# Side-chain changes in a minibinder against an Acinetobacter DUF2059 protein

The target was a DUF2059 domain-containing protein from Acinetobacter.

Target sequence: MKKFNQTLSCILLSVCSFSIFAQPATSTSVERAMELSDIKATLAQSQKEMRPVYDKQAEEMLKKIFNTLTLNAEQKKAAHQIADVTESFSNKLISDPKFLQMLKNTYMQTFTEEEVLANIQFLETPIGQSINKKNSLLMSKIMQNSMEMSSQMMQDPKIQKEVNQKIEKILMPLFEQKEKVNNGNIHAD

Starting binder: SERKRRRISRLFFEFLVLANELFLEYVAAAEGGEGGPVRAAEAAVSYSVKFERLVDQLRDVFNS

Predicted complex (target, then binder):
Amino acid sequence: MKKFNQTLSCILLSVCSFSIFAQPATSTSVERAMELSDIKATLAQSQKEMRPVYDKQAEEMLKKIFNTLTLNAEQKKAAHQIADVTESFSNKLISDPKFLQMLKNTYMQTFTEEEVLANIQFLETPIGQSINKKNSLLMSKIMQNSMEMSSQMMQDPKIQKEVNQKIEKILMPLFEQKEKVNNGNIHAD
Amino acid sequence: SERKRRRISRLFFEFLVLANELFLEYVAAAEGGEGGPVRAAEAAVSYSVKFERLVDQLRDVFNS
């Protein structure tokens, strides 16, 4: 009697495991995952975290345009206004209901139901919530630091000299070859 | 001049598009799991190169 029940239980578990990998994500489960991650609050916080980037980029833009290391009061006001316009442009996109619908549809097209349910289970834990909230901050800091490192590398006189010397050695023969072709055309026999 | 103002406006709009693309890459990296840090770093480097080029163009047009 009990051995038959154990055999049936093993068969049912095998069938359930097989079904896990075949099902696309449902609208209901994706909506629940998006609610648990608080997608609207995440987008709003992301804008706050991006504002310093917009401010810095606007100031660097004006410093280069006016060839100055220090902006005057009018230029600082203009930089602030440029950053306002930049932020407003992004806000119009993420405030459009079609944007949130696109996010939902993309989740449904990307993940299986089983993956979304596992994500829901993770997000229902206190540690899951903590990690979710910290991901936005982590990515903002990585992006800001990477932009600074890239800018420093592009503006570093030692790196510029090394790159310029290497490029000159590569291009010098090609410039001489092009000059010979142009002079040969002028000196045509 | 009207042509100069048009060129400045076009370049500024390209900057807005570029900044919006950076924001969308930031959001995608934050939602993307394991690949997020690499994606964010790559987007930031790509943006930095394009930003410097756009600003050089704006400087040249503004001072022409």
């Amino acid at each position: 009697m009990k051995k038959f029940n154990q055999t049936l239980s093993c068969i049912l578990l095998s069938v359930c495991s097989f079904s896990i990998f075949a099902q696309p994500a449902t609208s209901t489960s994706v909506e629940r995952a998006m609610e648990l991650s608080d997608i609207k609050a995440t987008l709003a916080q992301s804008q706050k975290e991006m504002r310093p980037v917009y401010d810095k980029q606007a100031e660097e833009m004006l410093k280069k345009i006016f060839n100055t290391l220090t902006l005057n009061a009018e230029q600082k006001k203009a930089a602030h206004q440029i950053a306002d316009v930049t932020e407003s442009f992004s806000n119009k996109l993420i405030s459009d209901p079609k944007f949130l619908q696109m996010l939902k549809n993309t989740y449904m097209q990307t993940f299986t139901e089983e993956e979304v349910l596992a994500n829901i289970q993770f997000l229902e834990t206190p540690i899951g919530q903590s990690i979710n909230k910290k991901n936005s901050l982590l990515m903002s800091k990585i992006m800001q630091n990477s932009m600074e490192m890239s800018s420093q590398m592009m503006q570093d006189p030692k790196i510029q000299k090394e790159v310029n010397q290497k490029i000159e050695k590569i291009l010098m023969p090609l410039f001489e070859q092009k000059e010979k072709v142009n002079n040969g055309n002028i000196h045509a026999d | 001049s009207e042509r100069k103002r048009r060129r400045i406006s076009r370049l500024f709009f390209e900057f807005l598009v570029l900044a919006n693309e950076l924001f969308l890459e930031y959001v995608a990296a934050a939602e993307g799991g394991e690949g997020g840090p690499v994606r964010a770093a790559e987007a930031a480097v790509s943006y930095s190169v394009k930003f410097e080029r756009l600003v050089d163009q704006l400087r040249d047009v503004f001072n022409s």

All structures and outcomes here came from computational prediction, and none was measured in an experiment.

## Round 1

F23R + E31Q was predicted to boost binding greatly and became the running best. On the binder's first helix, Arg23 kept the old phenylalanine's contacts with target Ser46, Gln47, Met50 and Ile94, while adding hydrogen bonds to Ser46, Ser90, Asn91 and the Leu43 backbone. Its long stem and polar tip appeared to suit this mixed surface. Binder Gln31 exchanged the glutamate's hydrogen bond to target Tyr107 for bonds to Ser37 and Thr42. Either change could have contributed.

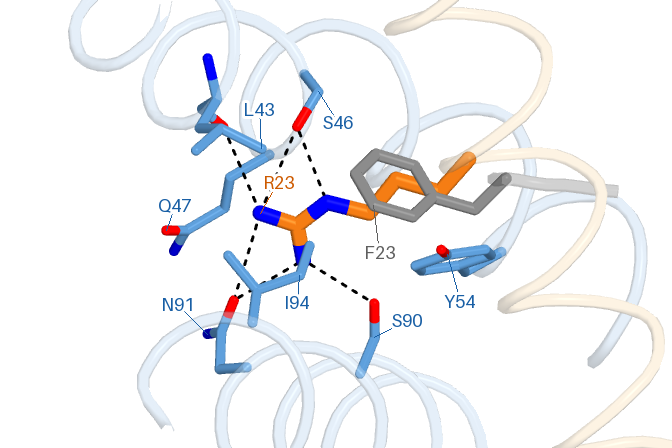
F23R is shown near target Ser46, Ser90 and Asn91, with the old side chain gray, the new one orange and target residues blue. In every panel, a dashed line is a polar contact in that particular model; the text goes by what most predictions agree on, which may be fewer bonds.

## Round 2

A19N + N20A + A44G was predicted to strengthen binding and was carried forward. Binder Asn19 reached target Thr86 and gained a backbone hydrogen bond with Tyr54. Binder Ala20 gave up a hydrogen bond to target Ser90 but settled against Phe89, which may favor a small nonpolar neighbor. On the second helix, Gly44 only grazed target Met143, where alanine had rested.

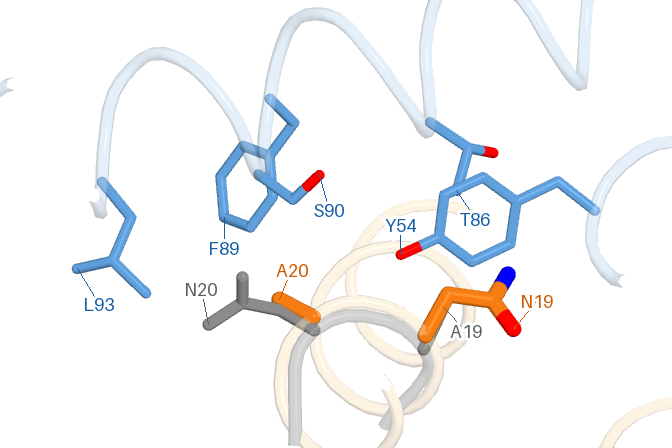
N20A and A19N are shown with target Tyr54, Thr86, Phe89 and Ser90.

## Round 3

V27Y + A29V + Y47K was predicted to bind far worse than the running best. The binder could not be placed reliably, so its new contacts were unknown. Previously, binder Val27 had met target Leu43, Ala29 had met Met139, and Tyr47 had lain against Gln57 and Met147. Crowding at the first two sites or loss of the ring at the third could have been responsible.

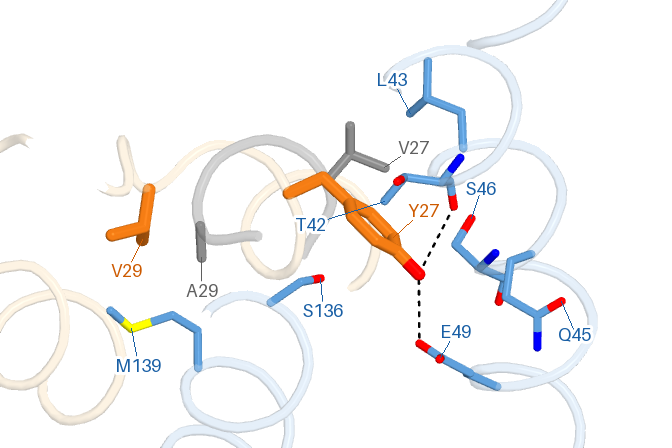
V27Y and A29V are shown with target Leu43, Ser46 and Met139.

## Round 4

For A29L + Y47F + V49K, the predicted effect was negative. Binder Leu29 and Phe47 retained their predecessors' partners, but Lys49 largely lost the valine's contact with target Met154, a poor match for a charged group. Binder Tyr26 also lost its hold on target Ser136. Either loss might have mattered.

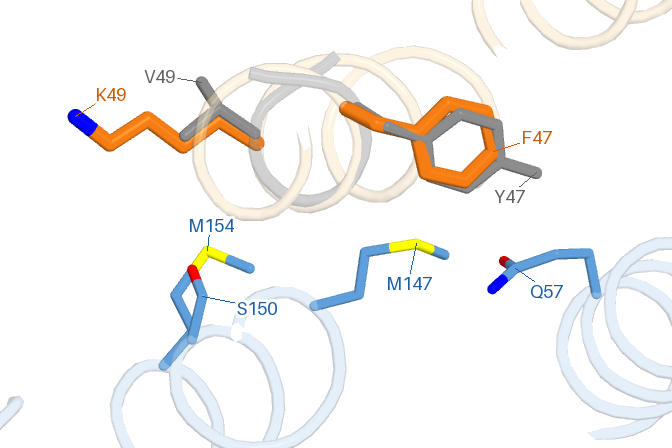
Y47F and V49K are shown with target Gln57, Met147 and Met154.

## Round 5

R23E + V49M + E52M was predicted to weaken binding sharply. Binder Glu23 hydrogen-bonded to target Ser46, Gln47 and Tyr54 but no longer reached Ser90, Asn91 or Ile94, suggesting that it was too short to span the site. Both new methionines touched target Met154, although Met52 sacrificed the glutamate's salt bridge with target Lys64.

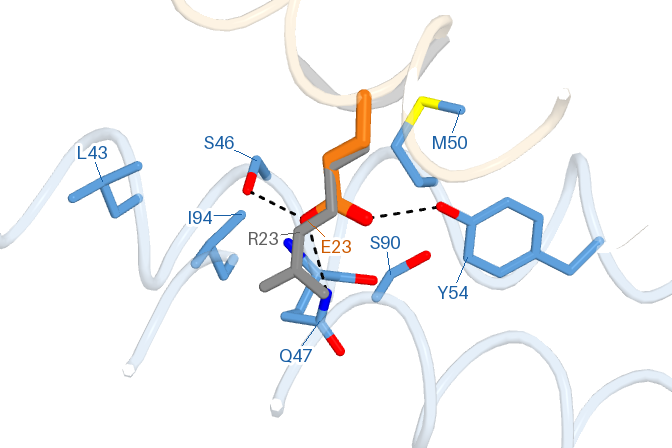
R23E is shown with target Ser46, Gln47, Tyr54 and Ser90.

## Round 6

E25L + Y26H + P37S + N63H was predicted to diminish binding greatly. The smaller ring of binder His26 hydrogen-bonded to target Glu49 but lost the tyrosine's contacts with Ser46, Ser136 and Met139. Binder Ser37 lost the proline's contact with target Ile142. Leu25 found no lasting partner, and His63 preserved a bond to the target's Ile65 backbone. Reduced coverage around target Met139 was a plausible cause.

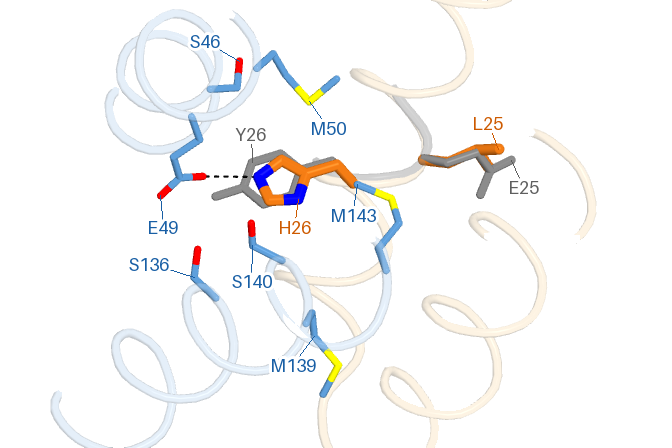
Y26H and E25L are shown with target Glu49, Ser136, Met139 and Met143.

## Round 7

L16I + V27I + A28L + E52N was predicted to bind better and became the running best. Binder Ile27 extended the valine's contact with target Leu43 to Ser46 and Phe99, perhaps filling that largely hydrophobic patch more completely. Ile16 stayed against target Val85 and Phe89 but left Thr86, while Leu28 brushed target Leu103. Asn52 kept contact with target Met154 without the Lys64 salt bridge, so the predicted gain did not require that ion pair.

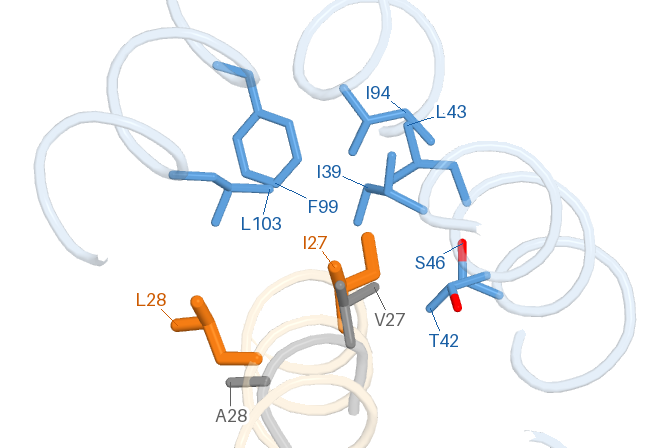
V27I and A28L are shown with target Leu43, Phe99 and Leu103.

## Round 8

The predicted effect of E34F + G35A was negative. Neither binder position, in the loop and at the start of the second helix, held a stable target contact before or after. The contacts did not explain the result, although an exposed ring or the loss of a flexible glycine might have disfavored the turn.

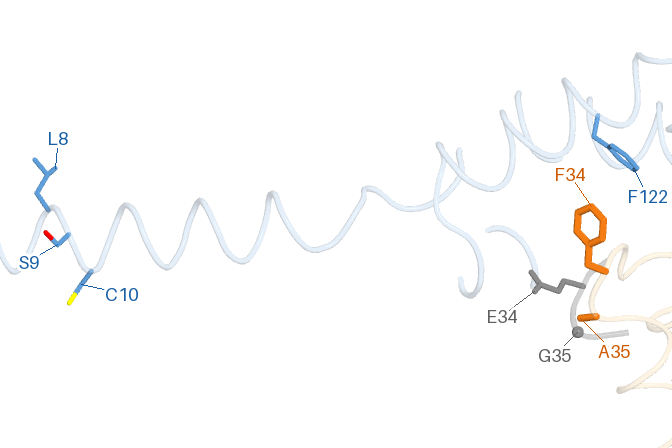
E34F and G35A are shown with target Leu8, Ser9, Cys10 and Phe122.

## Round 9

G36L + L58Y was predicted to bind much worse. On the second helix, binder Leu58 had rested against target Met61 and Ile65, whereas Tyr58 retained only Ile65. A rigid ring with a polar end may have fitted this nonpolar surface less well. Leu36, like the glycine, hardly reached target Met139, but an effect on the nearby turn could not be excluded.

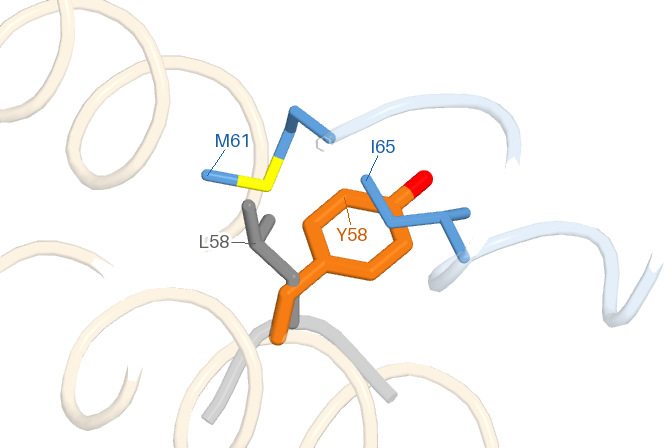
L58Y is shown with target Met61 and Ile65.

## Round 10

F12V + Y26I + G32T was predicted to diminish binding. Binder Val12 lost the phenylalanine's contacts with target Met61, Ile65 and Ile82. Ile26 kept target Met139, Ser140 and Met143, but lost Ser46, Glu49, Met50 and the hydrogen bonding to Ser136. Thr32 merely skimmed target Phe111. Both aromatic rings seemed to supply reach that the shorter side chains lacked.

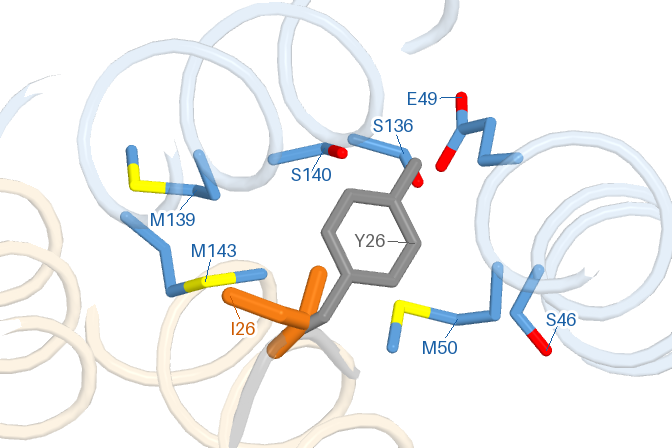
Y26I is shown with target Met50, Ser136, Met139 and Met143.

## Round 11

F15Y + G36A + V45R left predicted binding essentially unchanged and was not kept. Binder Tyr15 hydrogen-bonded to the target's Ala58 backbone and retained Met61 and Ile82, but lost Gln57. Ala36 made firmer contact with target Met139, and Arg45 traded contact with target Ser150 for a backbone hydrogen bond with Ser146. Gains and losses may have offset each other.

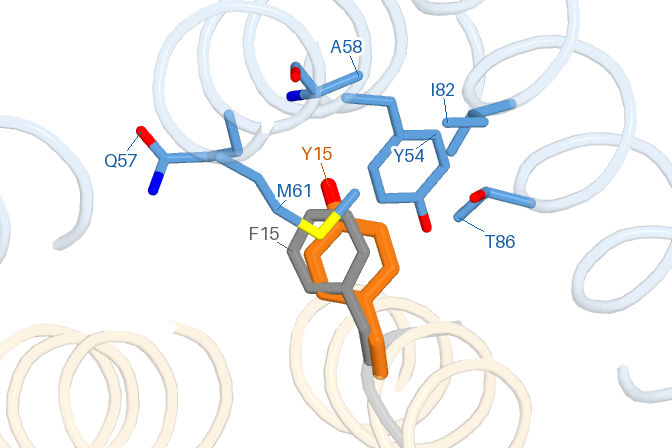
F15Y is shown with target Ala58, Met61 and Ile82.

## Round 12

R23K + P37Y + V49L + L54F had a strongly negative predicted effect. Binder Lys23 still hydrogen-bonded to target Ser90 and Asn91 but no longer to Ser46, so positive charge alone did not reproduce arginine's network. Tyr37 and Leu49 kept their predecessors' partners, and Phe54 remained at the fringe of target Met61. These modest contact changes did not clearly account for so large a decline.

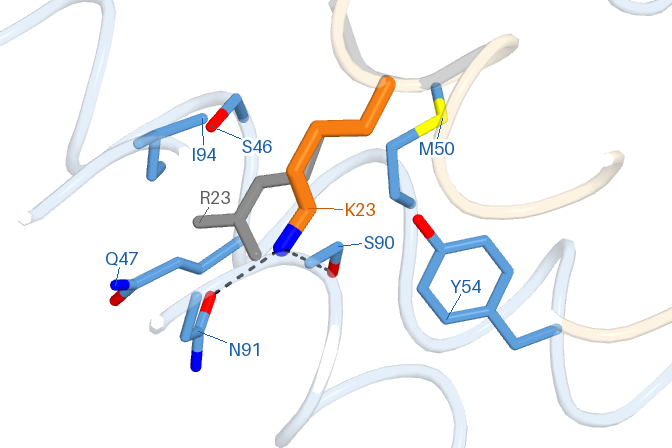
R23K is shown with target Ser46, Ser90 and Asn91.

## Round 13

R23F + A41S was predicted to weaken binding. The restored binder Phe23 covered much the same surface as arginine but could not hydrogen-bond to target Ser46, Ser90 or Asn91. Binder Ser41 gained a bond to target Ser146. Together with round 1, this pointed to the value of arginine's polar tip, though neither round isolated it.

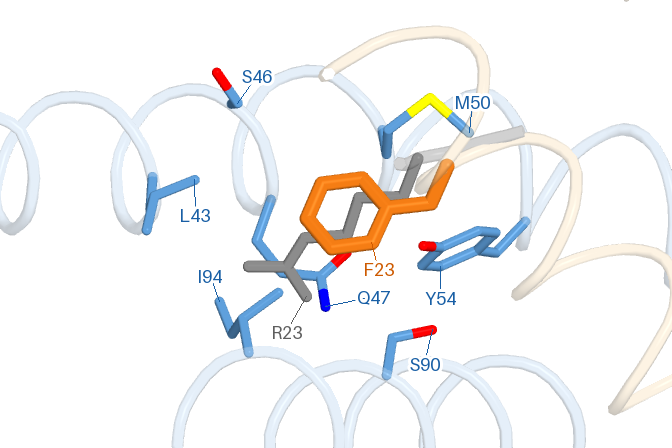
R23F is shown with target Ser46, Met50, Ser90 and Ile94.

## Round 14

G32N + S48K + L54F was predicted to bind far worse. Binder Lys48 replaced the serine's hydrogen bond to the target's Ser151 backbone with one to Gln57, and lay against Met147 and Met154, possibly burying its charge unfavorably. Asn32 only brushed target Tyr107 and Phe111. Phe54 had no persistent target contact, but it also featured in the large decline of round 12 and may have disturbed the binder's own packing.

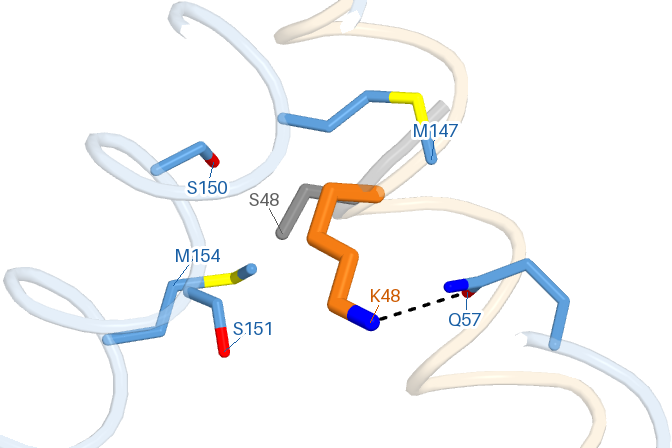
S48K is shown with target Gln57, Met147, Ser151 and Met154.

## Round 15

I16H + A30G + E34R + A40L was predicted to weaken binding substantially. Binder His16 gained a hydrogen bond to target Thr86 but placed a polar ring against hydrophobic Val85 and Phe89. Leu40 lost the alanine's contact with target Ile142. Gly30 lost the alanine's faint contacts and may have loosened the helix, while Arg34 stayed clear of the target. No single cause could be assigned.

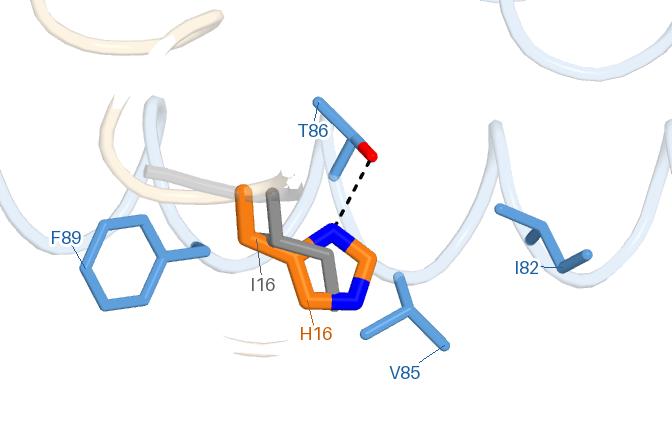
I16H is shown with target Val85, Thr86 and Phe89.

## Final design and what the predictions favor

The best design came from round 7 and carried L16I + A19N + N20A + F23R + V27I + A28L + E31Q + A44G + E52N. It was predicted to bind far better than the starting binder, with a confidently modelled interface.

Final binder: SERKRRRISRLFFEFIVLNAELRLEYILAAQGGEGGPVRAAEAGVSYSVKFNRLVDQLRDVFNS

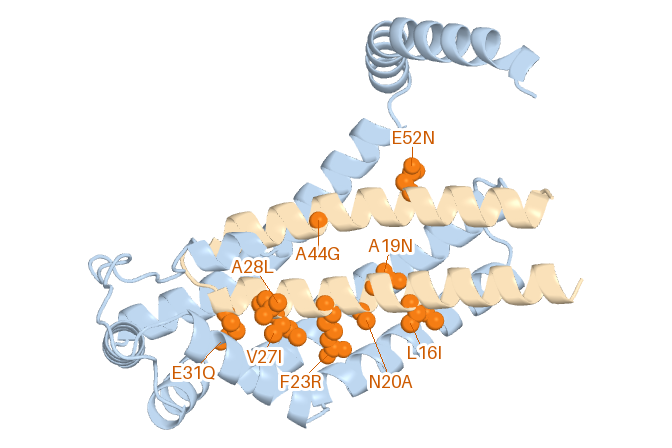
The final complex is shown with the target pale blue, the binder pale orange and side chains that differ from the start as orange spheres.

Because changes came in groups, the preferences at individual positions remain inferences. On the binder's first helix, the predictions favored Arg23 bridging target Ser46, Ser90 and Asn91, and Tyr26 spanning target Met50, Ser136, Met139 and Met143. Hydrophobic residues lay alongside them: aromatic Phe12 and Phe15 near target Met61 and Ile82, Ile16 and small Ala20 against Phe89, and Ile27 against Leu43 and Phe99. Neutral amides at binder positions 19 and 31 suited the surfaces near target Tyr54 and Thr42, respectively.

On the second helix, the predictions favored keeping Pro37 and Ala40 against target Met139 and Ile142, small polar Ser48 beside Ser151, Val49 against Met154, and Leu58 against Met61 and Ile65. They argued against replacing binder Arg23, shrinking Phe12 or Tyr26, placing lysine beside the target's methionines, or adding rings at binder positions 16, 27, 54 and 58. Extra hydrogen bonds were not in themselves enough to strengthen predicted binding.